# Mutating a nanobody against a PTS sugar transporter subunit IIA

The target is PTS sugar transporter subunit IIA from an unclassified Enterococcus.

Target sequence: MFNVFKKSKTNNQNESQVIYAMISGYLKPITQVADDVFSAKMMGDGFAIEPSDNVIYAPSDGEIISIFPTKHAITLKLSNGAEILIHIGIDTVELEGEPFTILVNAGDSVSRQTPLAEVNFEQIKQAQKVTDVLFIITNSDQYLLKPNEVNTGNVELGSQVLNLARK

Starting nanobody, numbered sequentially like the target: QVQLVEYGGGSVQAGGYLRLSCVASGSISSIVVVGWYRQAPGKERELVASILSSGNTNYADSVKGRFTISRDNAKNTVYLQMNSLKPEDTAVYYCAAVRYFRGSPDYWGQGTQVTVSS

Here is the predicted structure of the unmutated complex.
């Protein structure tokens, strides 16, 4: 049944998937992140949220692929095949996992109601690091983002941020 | 301790092509992305293309459809194939590598000059 949908491989709009804010905060395009690698889209297109809460949720339906040993980054594959890097803060690999409590395992199925991580953002700030939570599509050349850049401003957890459609 | 060395720069006429190589040596297992940057005189350095360890690629809008980044892991080499070259592609081209998901690239090559004459 569902394999028929995947096998049809039609260039159809049914491969569209809504992306939701992973945490409440201030939403901005990836180009506005204070980090030259991410803002140049060296890792892919995406967005960031300056967090106002402490729990990060999955941005949409998918599967957890990996969790970095230092816990500052999680990769997942969305149902439409988009490969997502969720990166917590900037240069936070240097904190050696201390601020992060990961709530999922590789192989877990997730949805926008699934918590991924609890984060001590105050500890990140005390280490003088940027707290931005990044959503990066590492295979973004295969997708159309609608809108092309997210609108800046305050968002609530679970608000609709953008739509990813397969090219 | 990663060293990056660029090869393949030179002078060509508009509409021509060049292929740049970036050869990496040293402790390269932790590199997650390699990119090509360029800097024209009086301009800021800009990302041209990148390739992730996964094989995913990204391009600046100004080079999409003309440039192709690729990798040969057996030779520890990243290539930039530059087709349909324009005078505005004239710049020093730098290879850069990032370990872990960090802010700035950790390693840079010395650069190679590309000159496209009209």
């Amino acid at each position: 049944m569902f394999n028929v949908f995947k096998k049809s491989k039609t260039n159809n709009q049914n491969e569209s998937q809504v992306i939701y804010a992973m945490i409440s905060g201030y939403l901005k395009p990836i180009t506005q992140v204070a980090d030259d690698v991410f803002s140049a889209k060296m890792m892919g297109d995406g967005f960031a949220i300056e967090p106002s809460d402490n729990v990060i949720y999955a941005p949409s339906d998918g599967e957890i692929i990996s969790i970095f040993p230092t816990k500052h980054a999680i990769t997942l594959k969305l149902s439409n095949g988009a490969e997502i890097l969720i990166h917590i803060g900037i240069d936070t690999v240097e904190l050696e996992g201390e601020p992060f409590t990961i709530l999922v395992n590789a192989g877990d199925s997730v949805s926008r109601q699934t918590p991924l991580a609890e984060v001590n953002f105050e500890q990140i700030k005390q280490a003088q690091k940027v707290t931005d939570v990044l959503f990066i599509i590492t295979n973004s050349d295969q997708y159309l983002l609608k809108p092309n850049e997210v609108n800046t401003g305050n968002v609530e957890l679970g608000s609709q941020v953008l739509n990813l459609a397969r090219k | 301790q990663v060293q990056l060395v660029e090869y393949g720069g030179g002078s060509v006429q508009a509409g021509g092509y060049l292929r740049l190589s970036c050869v990496a040596s040293g402790s390269i297992s932790s590199i997650v992305v390699v990119g090509w940057y360029r800097q024209a005189p009086g301009k800021e350095r800009e990302l041209v293309a990148s390739i992730l360890s996964s094989g995913n690629t990204n391009y600046a809008d100004s080079v999409k459809g003309r440039f192709t980044i690729s990798r040969d892991n057996a030779k520890n080499t990243v290539y930039l194939q530059m087709n349909s070259l324009k005078p505005e592609d004239t710049a020093v081209y730098y290879c850069a590598a990032v370990r872990y998901f960090r802010g700035s690239p950790d390693y840079w090559g010395q650069g190679t000059q590309v000159t496209v004459s009209s």

All structures and effects described here come from a structure prediction model and may not reflect real binding.

## CDR1 and CDR2 around target Met42 and Met43

The first mutant, p.Gly35Tyr in CDR1, is predicted to leave binding about as it is. Binder Gly35 only grazes target Met42, whereas the tyrosine rests against target Val37. Meanwhile, binder Val33 and Tyr37 lose touch with Met42, so the ring seems to trade one hydrophobic contact for others. The starting design remains the parent sequence.

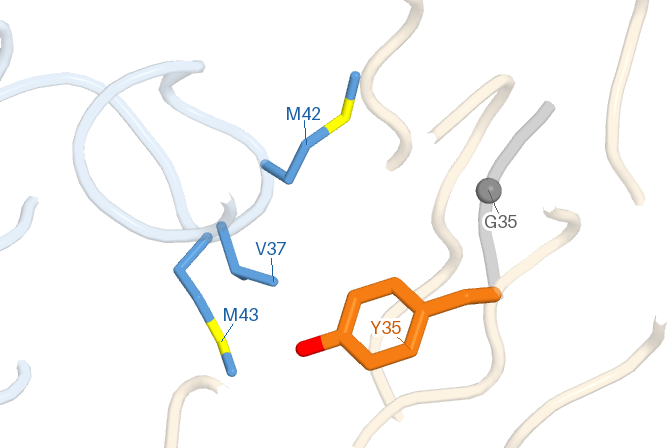
p.Gly35Tyr near target Val37, Met42 and Met43, with the old side chain gray, the new one orange and target residues blue. In every panel, a dashed line is a polar contact in that particular model; the discussion ignores those that don't recur across predictions.

In this model, p.Leu52Ser in CDR2 appears to leave the binder worse at binding the target. The leucine lies against target Met43 and Thr138, while the small, polar serine merely brushes Met42 and Thr138. Binder Ser50 also loses its hydrogen bond to the Met42 backbone. New hydrogen bonds form nearby, but apparently cannot make up for the missing hydrophobic bulk.

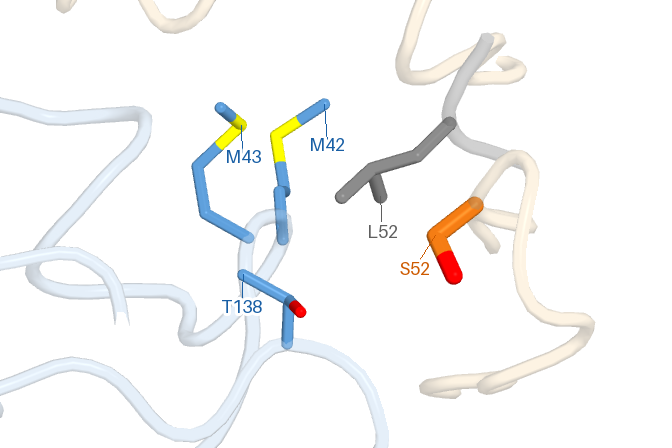
p.Leu52Ser with target Met42, Met43 and Thr138.

## CDR3 at target His87

The likely effect of p.Phe101His is that binding gets neither stronger nor weaker. Binder Phe101 nestles among target Met43, Phe68, Leu85 and His87, and its backbone hydrogen-bonds to His87. The more polar histidine still touches His87 but otherwise turns to target Asp35, Val37 and Phe38, hydrogen-bonding to the aspartate. The two arrangements seem comparable, and the parent sequence keeps its phenylalanine.

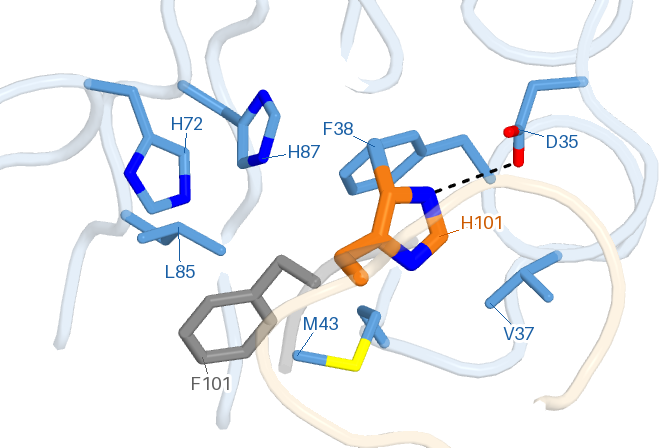
p.Phe101His among target Asp35, Val37, Phe38, Met43, Leu85 and His87.

## CDR2 between target Met43 and Thr138

Against the target, p.Leu52Gly is expected to make for a much worse binder. The model cannot place this mutant reliably, so there are no new contacts to inspect. Glycine removes the side chain that bridges target Met43 and Thr138, and it may loosen the loop too. As with serine, the result suggests that this space needs filling.

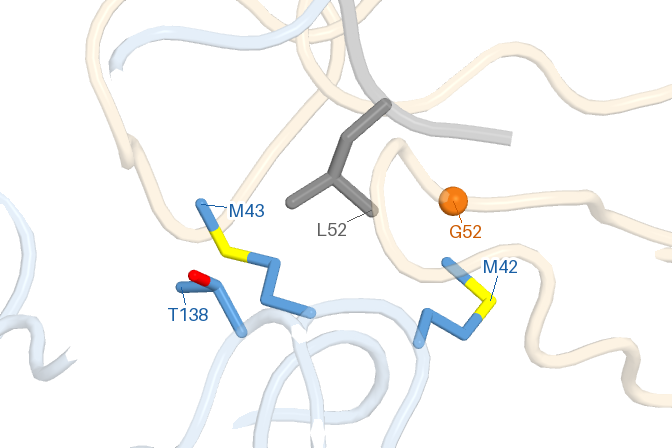
p.Leu52Gly with target Met42, Met43 and Thr138.

## The edges of the interface

If p.Tyr100Asn is introduced in CDR3, the computed verdict for binding is improvement. Neither residue makes a consistent contact with the target, so direct contacts do not explain the gain. Elsewhere, binder Phe101 picks up target Phe38, and binder Asn58 moves its hydrogen bond from the target's Met42 backbone to Ser140. Perhaps the smaller side chain lets the loop settle differently. This mutant becomes the parent sequence.

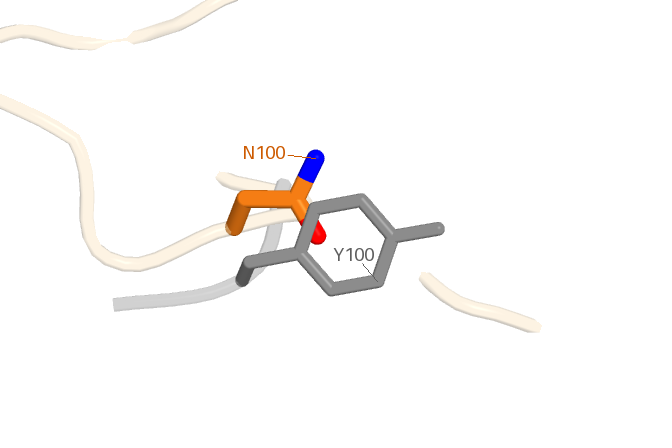
p.Tyr100Asn, with no target residue close enough to be drawn.

Predicted affinity for the p.Thr57Trp variant goes down. In the parent sequence, this CDR2 threonine hydrogen-bonds to target Asp141. Tryptophan loses that bond and only skims target Thr138, Asp141 and Gln142. A large aromatic ring probably gains little on such a polar surface, where a small hydroxyl group has a ready partner.

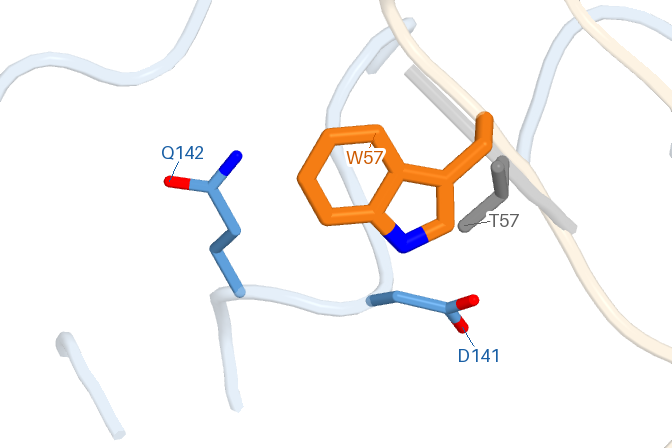
p.Thr57Trp beside target Asp141 and Gln142.

## Both sides of target Met42

What p.Gly35Leu/p.Asn58Gln does to predicted binding is strengthen it greatly. Where binder Gly35 hardly reaches target Met42, leucine meets both Met42 and Val37, a good match of nonpolar surfaces. At binder position 58, the asparagine's bond to target Ser140 gives way to a longer glutamine that lies along Met42 and Gly44 and hydrogen-bonds to the Thr138 backbone.

The binder also shifts on the target. Its Asn100 and Phe101 gain backbone hydrogen bonds to target His72 and His87, respectively, while its Val33 and Tyr37 leave Met42. Neither mutation is tested alone, so the credit belongs to the pair, and both enter the parent sequence.

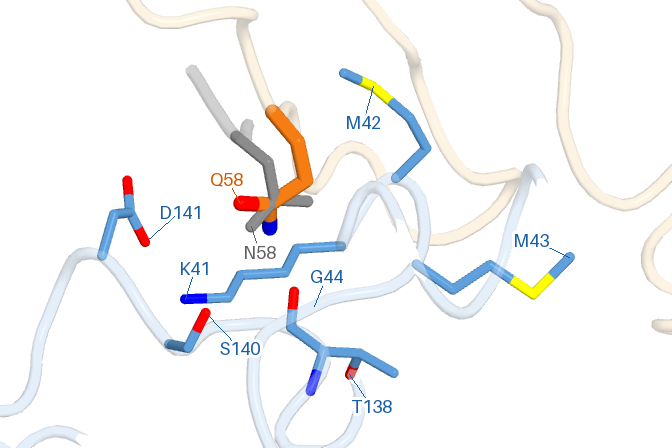
p.Asn58Gln with target Met42, Gly44, Thr138 and Ser140.

## CDR3 at target Val93 and Glu94

In this model, p.Arg102Asn appears to leave the binder no better or worse at binding the target. The arginine touches target Val93 and forms a salt bridge with Glu94, while asparagine keeps only the Val93 contact. Exposed salt bridges often contribute little because water competes for both charges, which may be the case here. The parent sequence retains Arg102.

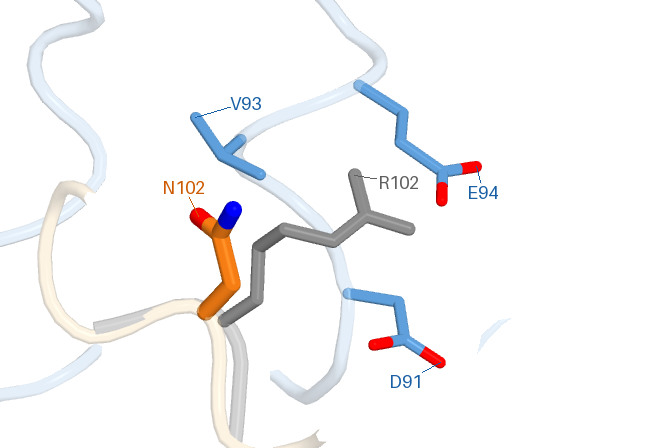
p.Arg102Asn near target Asp91, Val93 and Glu94.

## CDR2 and CDR3 hydrogen bonds

The likely effect of p.Asn56Ile is that binding gets much weaker. Binder Asn56 hydrogen-bonds to target Glu83 and to both the side chain and backbone of Thr138, while resting against Thr138 and Asn139. Isoleucine is similar in size, but its side chain cannot hydrogen-bond, and only the Asn139 contact survives. Binder Gln58 loses its bond to Thr138 as well, suggesting that the asparagine supports a wider polar network.

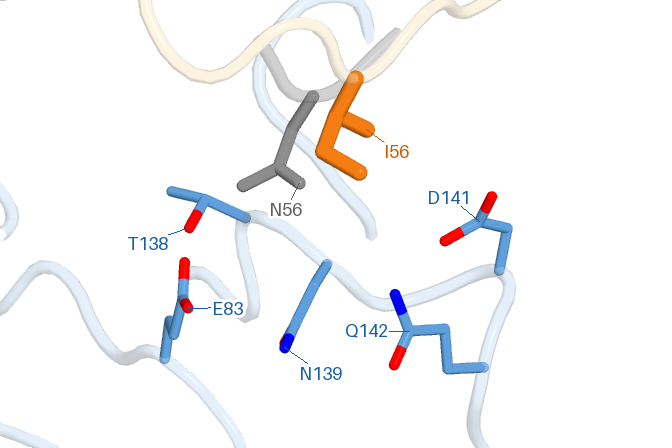
p.Asn56Ile with target Glu83, Thr138 and Asn139.

Against the target, p.Ser50Lys/p.Ser104Thr makes for a far worse binder in the prediction. In the parent sequence, Ser50 in CDR2 sits against target Met42 and hydrogen-bonds to its backbone, while Ser104 in CDR3 bonds to target Asp35 through side chain and backbone. The model finds no dependable binding position for the mutant. A long, charged lysine could crowd Met42, or threonine's extra methyl could disturb CDR3, but the two effects cannot be separated.

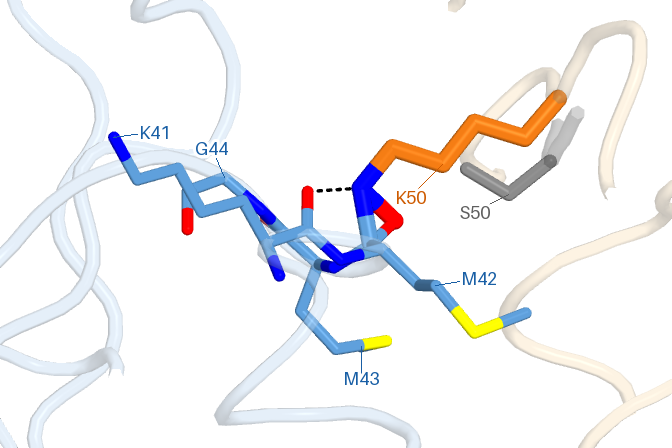
p.Ser50Lys near target Lys41, Met42, Met43 and Gly44.

## CDR1 and its neighbors near target Phe68 and Met43

If p.Val32Thr is introduced, the model's verdict for binding is improvement. Binder Val32 has no lasting contact with the target, but threonine settles against target Phe68. Binder Arg102 also gains contact with target Asp91, while binder Gln58 leaves target Gly44. Threonine has nearly the shape of valine, so its hydroxyl may favor a subtly different loop position, although no new hydrogen bond to the target appears. The mutation joins the parent sequence.

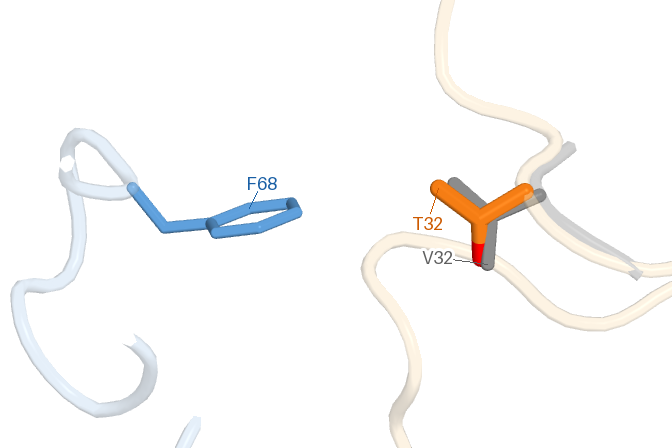
p.Val32Thr beside target Phe68.

Predicted affinity for the p.Val33Tyr/p.Ser54Tyr variant goes down sharply. Binder Val33 touches target Met43, and its replacement reaches Val37 as well. In CDR2, Ser54 grazes target Glu83, whereas its replacement finds no stable partner. Binder Ser104 also loses its hydrogen bonds to target Asp35. The added bulk may unsettle the fit, though either tyrosine could be responsible.

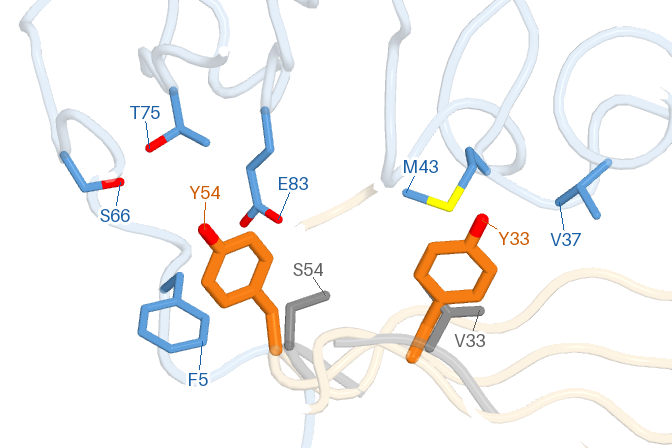
p.Val33Tyr/p.Ser54Tyr with target Val37, Met43 and Glu83.

## CDR3 at target Asp91

What p.Arg102His does to modelled binding is leave it essentially unchanged. In the current parent sequence, the arginine lies against target Asp91 and Val93, and its salt bridge is now with Asp91. Histidine touches both residues plus Glu94, and hydrogen-bonds to the two acids. Together with the asparagine result, this suggests that a firm positive charge is optional here. Arginine stays.

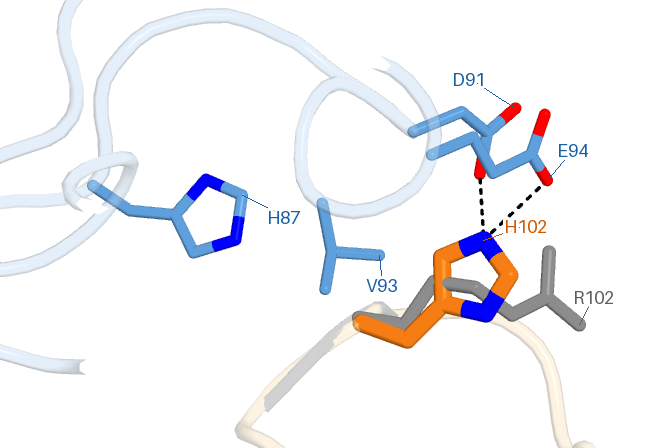
p.Arg102His with target Asp91, Val93 and Glu94.

## CDR2 at target Glu83 and Thr138

In this model, p.Leu52Pro/p.Asn56Arg appears to leave the binder far worse at binding the target. Proline gives up the leucine's contact with target Thr138. Arginine forms a salt bridge with target Glu83 and still touches Asn139, but lacks the asparagine's bond to the Thr138 backbone. Binder Gln58 loses its bond there too, and binder Thr32 leaves target Phe68. The blame cannot be divided, but the new charge pair does not seem to compensate for letting go of Thr138.

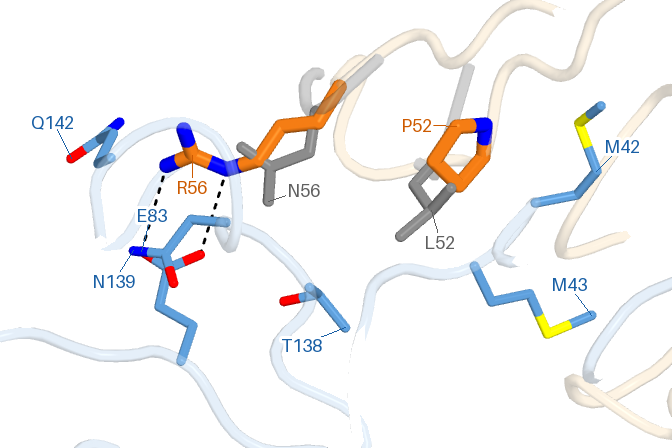
p.Leu52Pro/p.Asn56Arg with target Glu83, Thr138 and Asn139.

## CDR3 over target Val37 and Met43

The likely effect of p.Val98Ile is that binding stays about the same. Binder Val98 has only a glancing contact with target Met43, while the slightly larger isoleucine sits against both Met43 and Val37. However, binder Ser104 loses its side-chain hydrogen bond to target Asp35, which may offset the gain. The mutation is not carried forward.

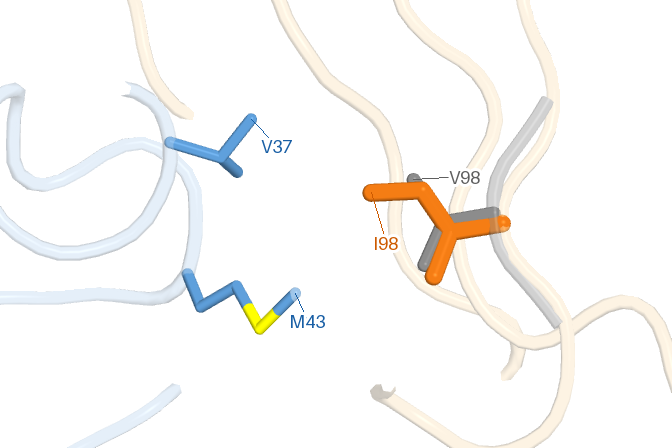
p.Val98Ile with target Val37 and Met43.

Against the target, p.Gly103Leu is predicted to make for a much worse binder. Binder Gly103 lies just within reach of target Asp35, Val37, Phe38 and Met43. Leucine presses against target Asp35, Phe38, Ile90 and Asp91, but binder Thr32 and Asn100 lose target Phe68, and binder Arg102 loses its close fit with Asp91. The side chain probably wedges the loop out of place, and glycine's backbone flexibility may matter too.

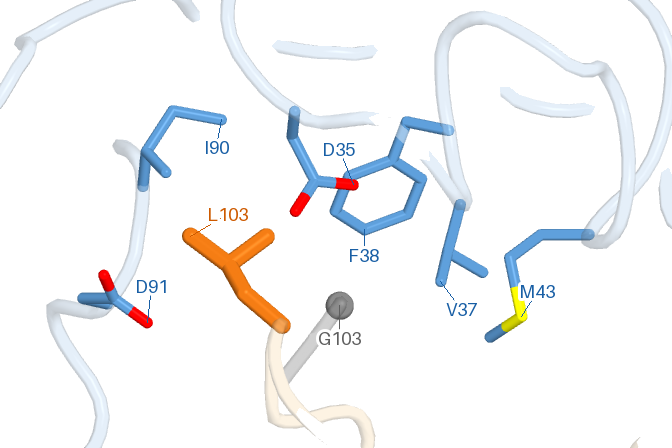
p.Gly103Leu among target Asp35, Phe38, Ile90 and Asp91.

## What this target wants from a binder

The best design overall is p.Val32Thr/p.Gly35Leu/p.Asn58Gln/p.Tyr100Asn. It is predicted to bind far better than the starting nanobody, and the model is confident about its interface.

Final sequence: QVQLVEYGGGSVQAGGYLRLSCVASGSISSITVVLWYRQAPGKERELVASILSSGNTQYADSVKGRFTISRDNAKNTVYLQMNSLKPEDTAVYYCAAVRNFRGSPDYWGQGTQVTVSS

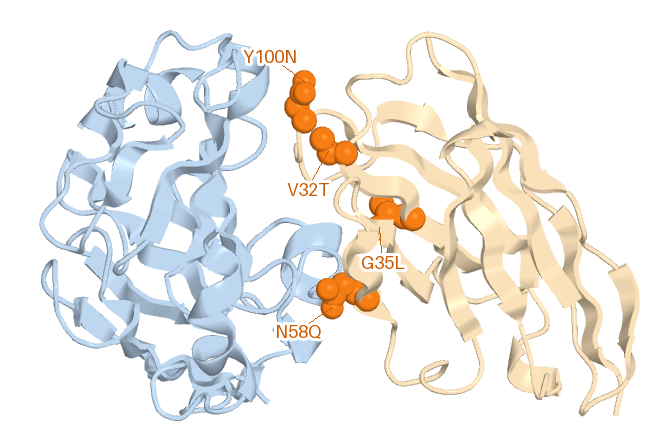
The final complex, with the target pale blue, the binder pale orange and side chains that differ from the start shown as orange spheres.

The predictions favor moderately sized hydrophobic side chains over the target's Val37, Met42 and Met43, supplied by binder Val33, Leu35 and Leu47. Next door, binder Phe101 reaches target Met43, Phe68 and Leu85, though histidine does about as well when tried. The predictions also favor threonine at binder position 32 and asparagine at 100, both of which end up against target Phe68.

Around target Thr138, the model prefers the bulk of binder Leu52 and neutral hydrogen-bonding side chains: Asn56 for target Glu83 and Thr138, Thr57 for Asp141, and Gln58, introduced together with Leu35, for the Thr138 backbone. The small binder residues Ser50 and Ser104 bond to the target's Met42 backbone and Asp35, respectively. There is more freedom at binder position 102, which accepts arginine, asparagine or histidine, and at 98, which accepts valine or isoleucine.

The predictions argue against shrinking binder Leu52, making position 56 hydrophobic, placing tryptophan at 57 or filling the space beside Gly103 with leucine. They also disfavor the paired changes tried at 50 and 104, at 33 and 54, and at 52 and 56. On this target, an added contact seems worthwhile only when the surrounding fit and hydrogen bonds hold up.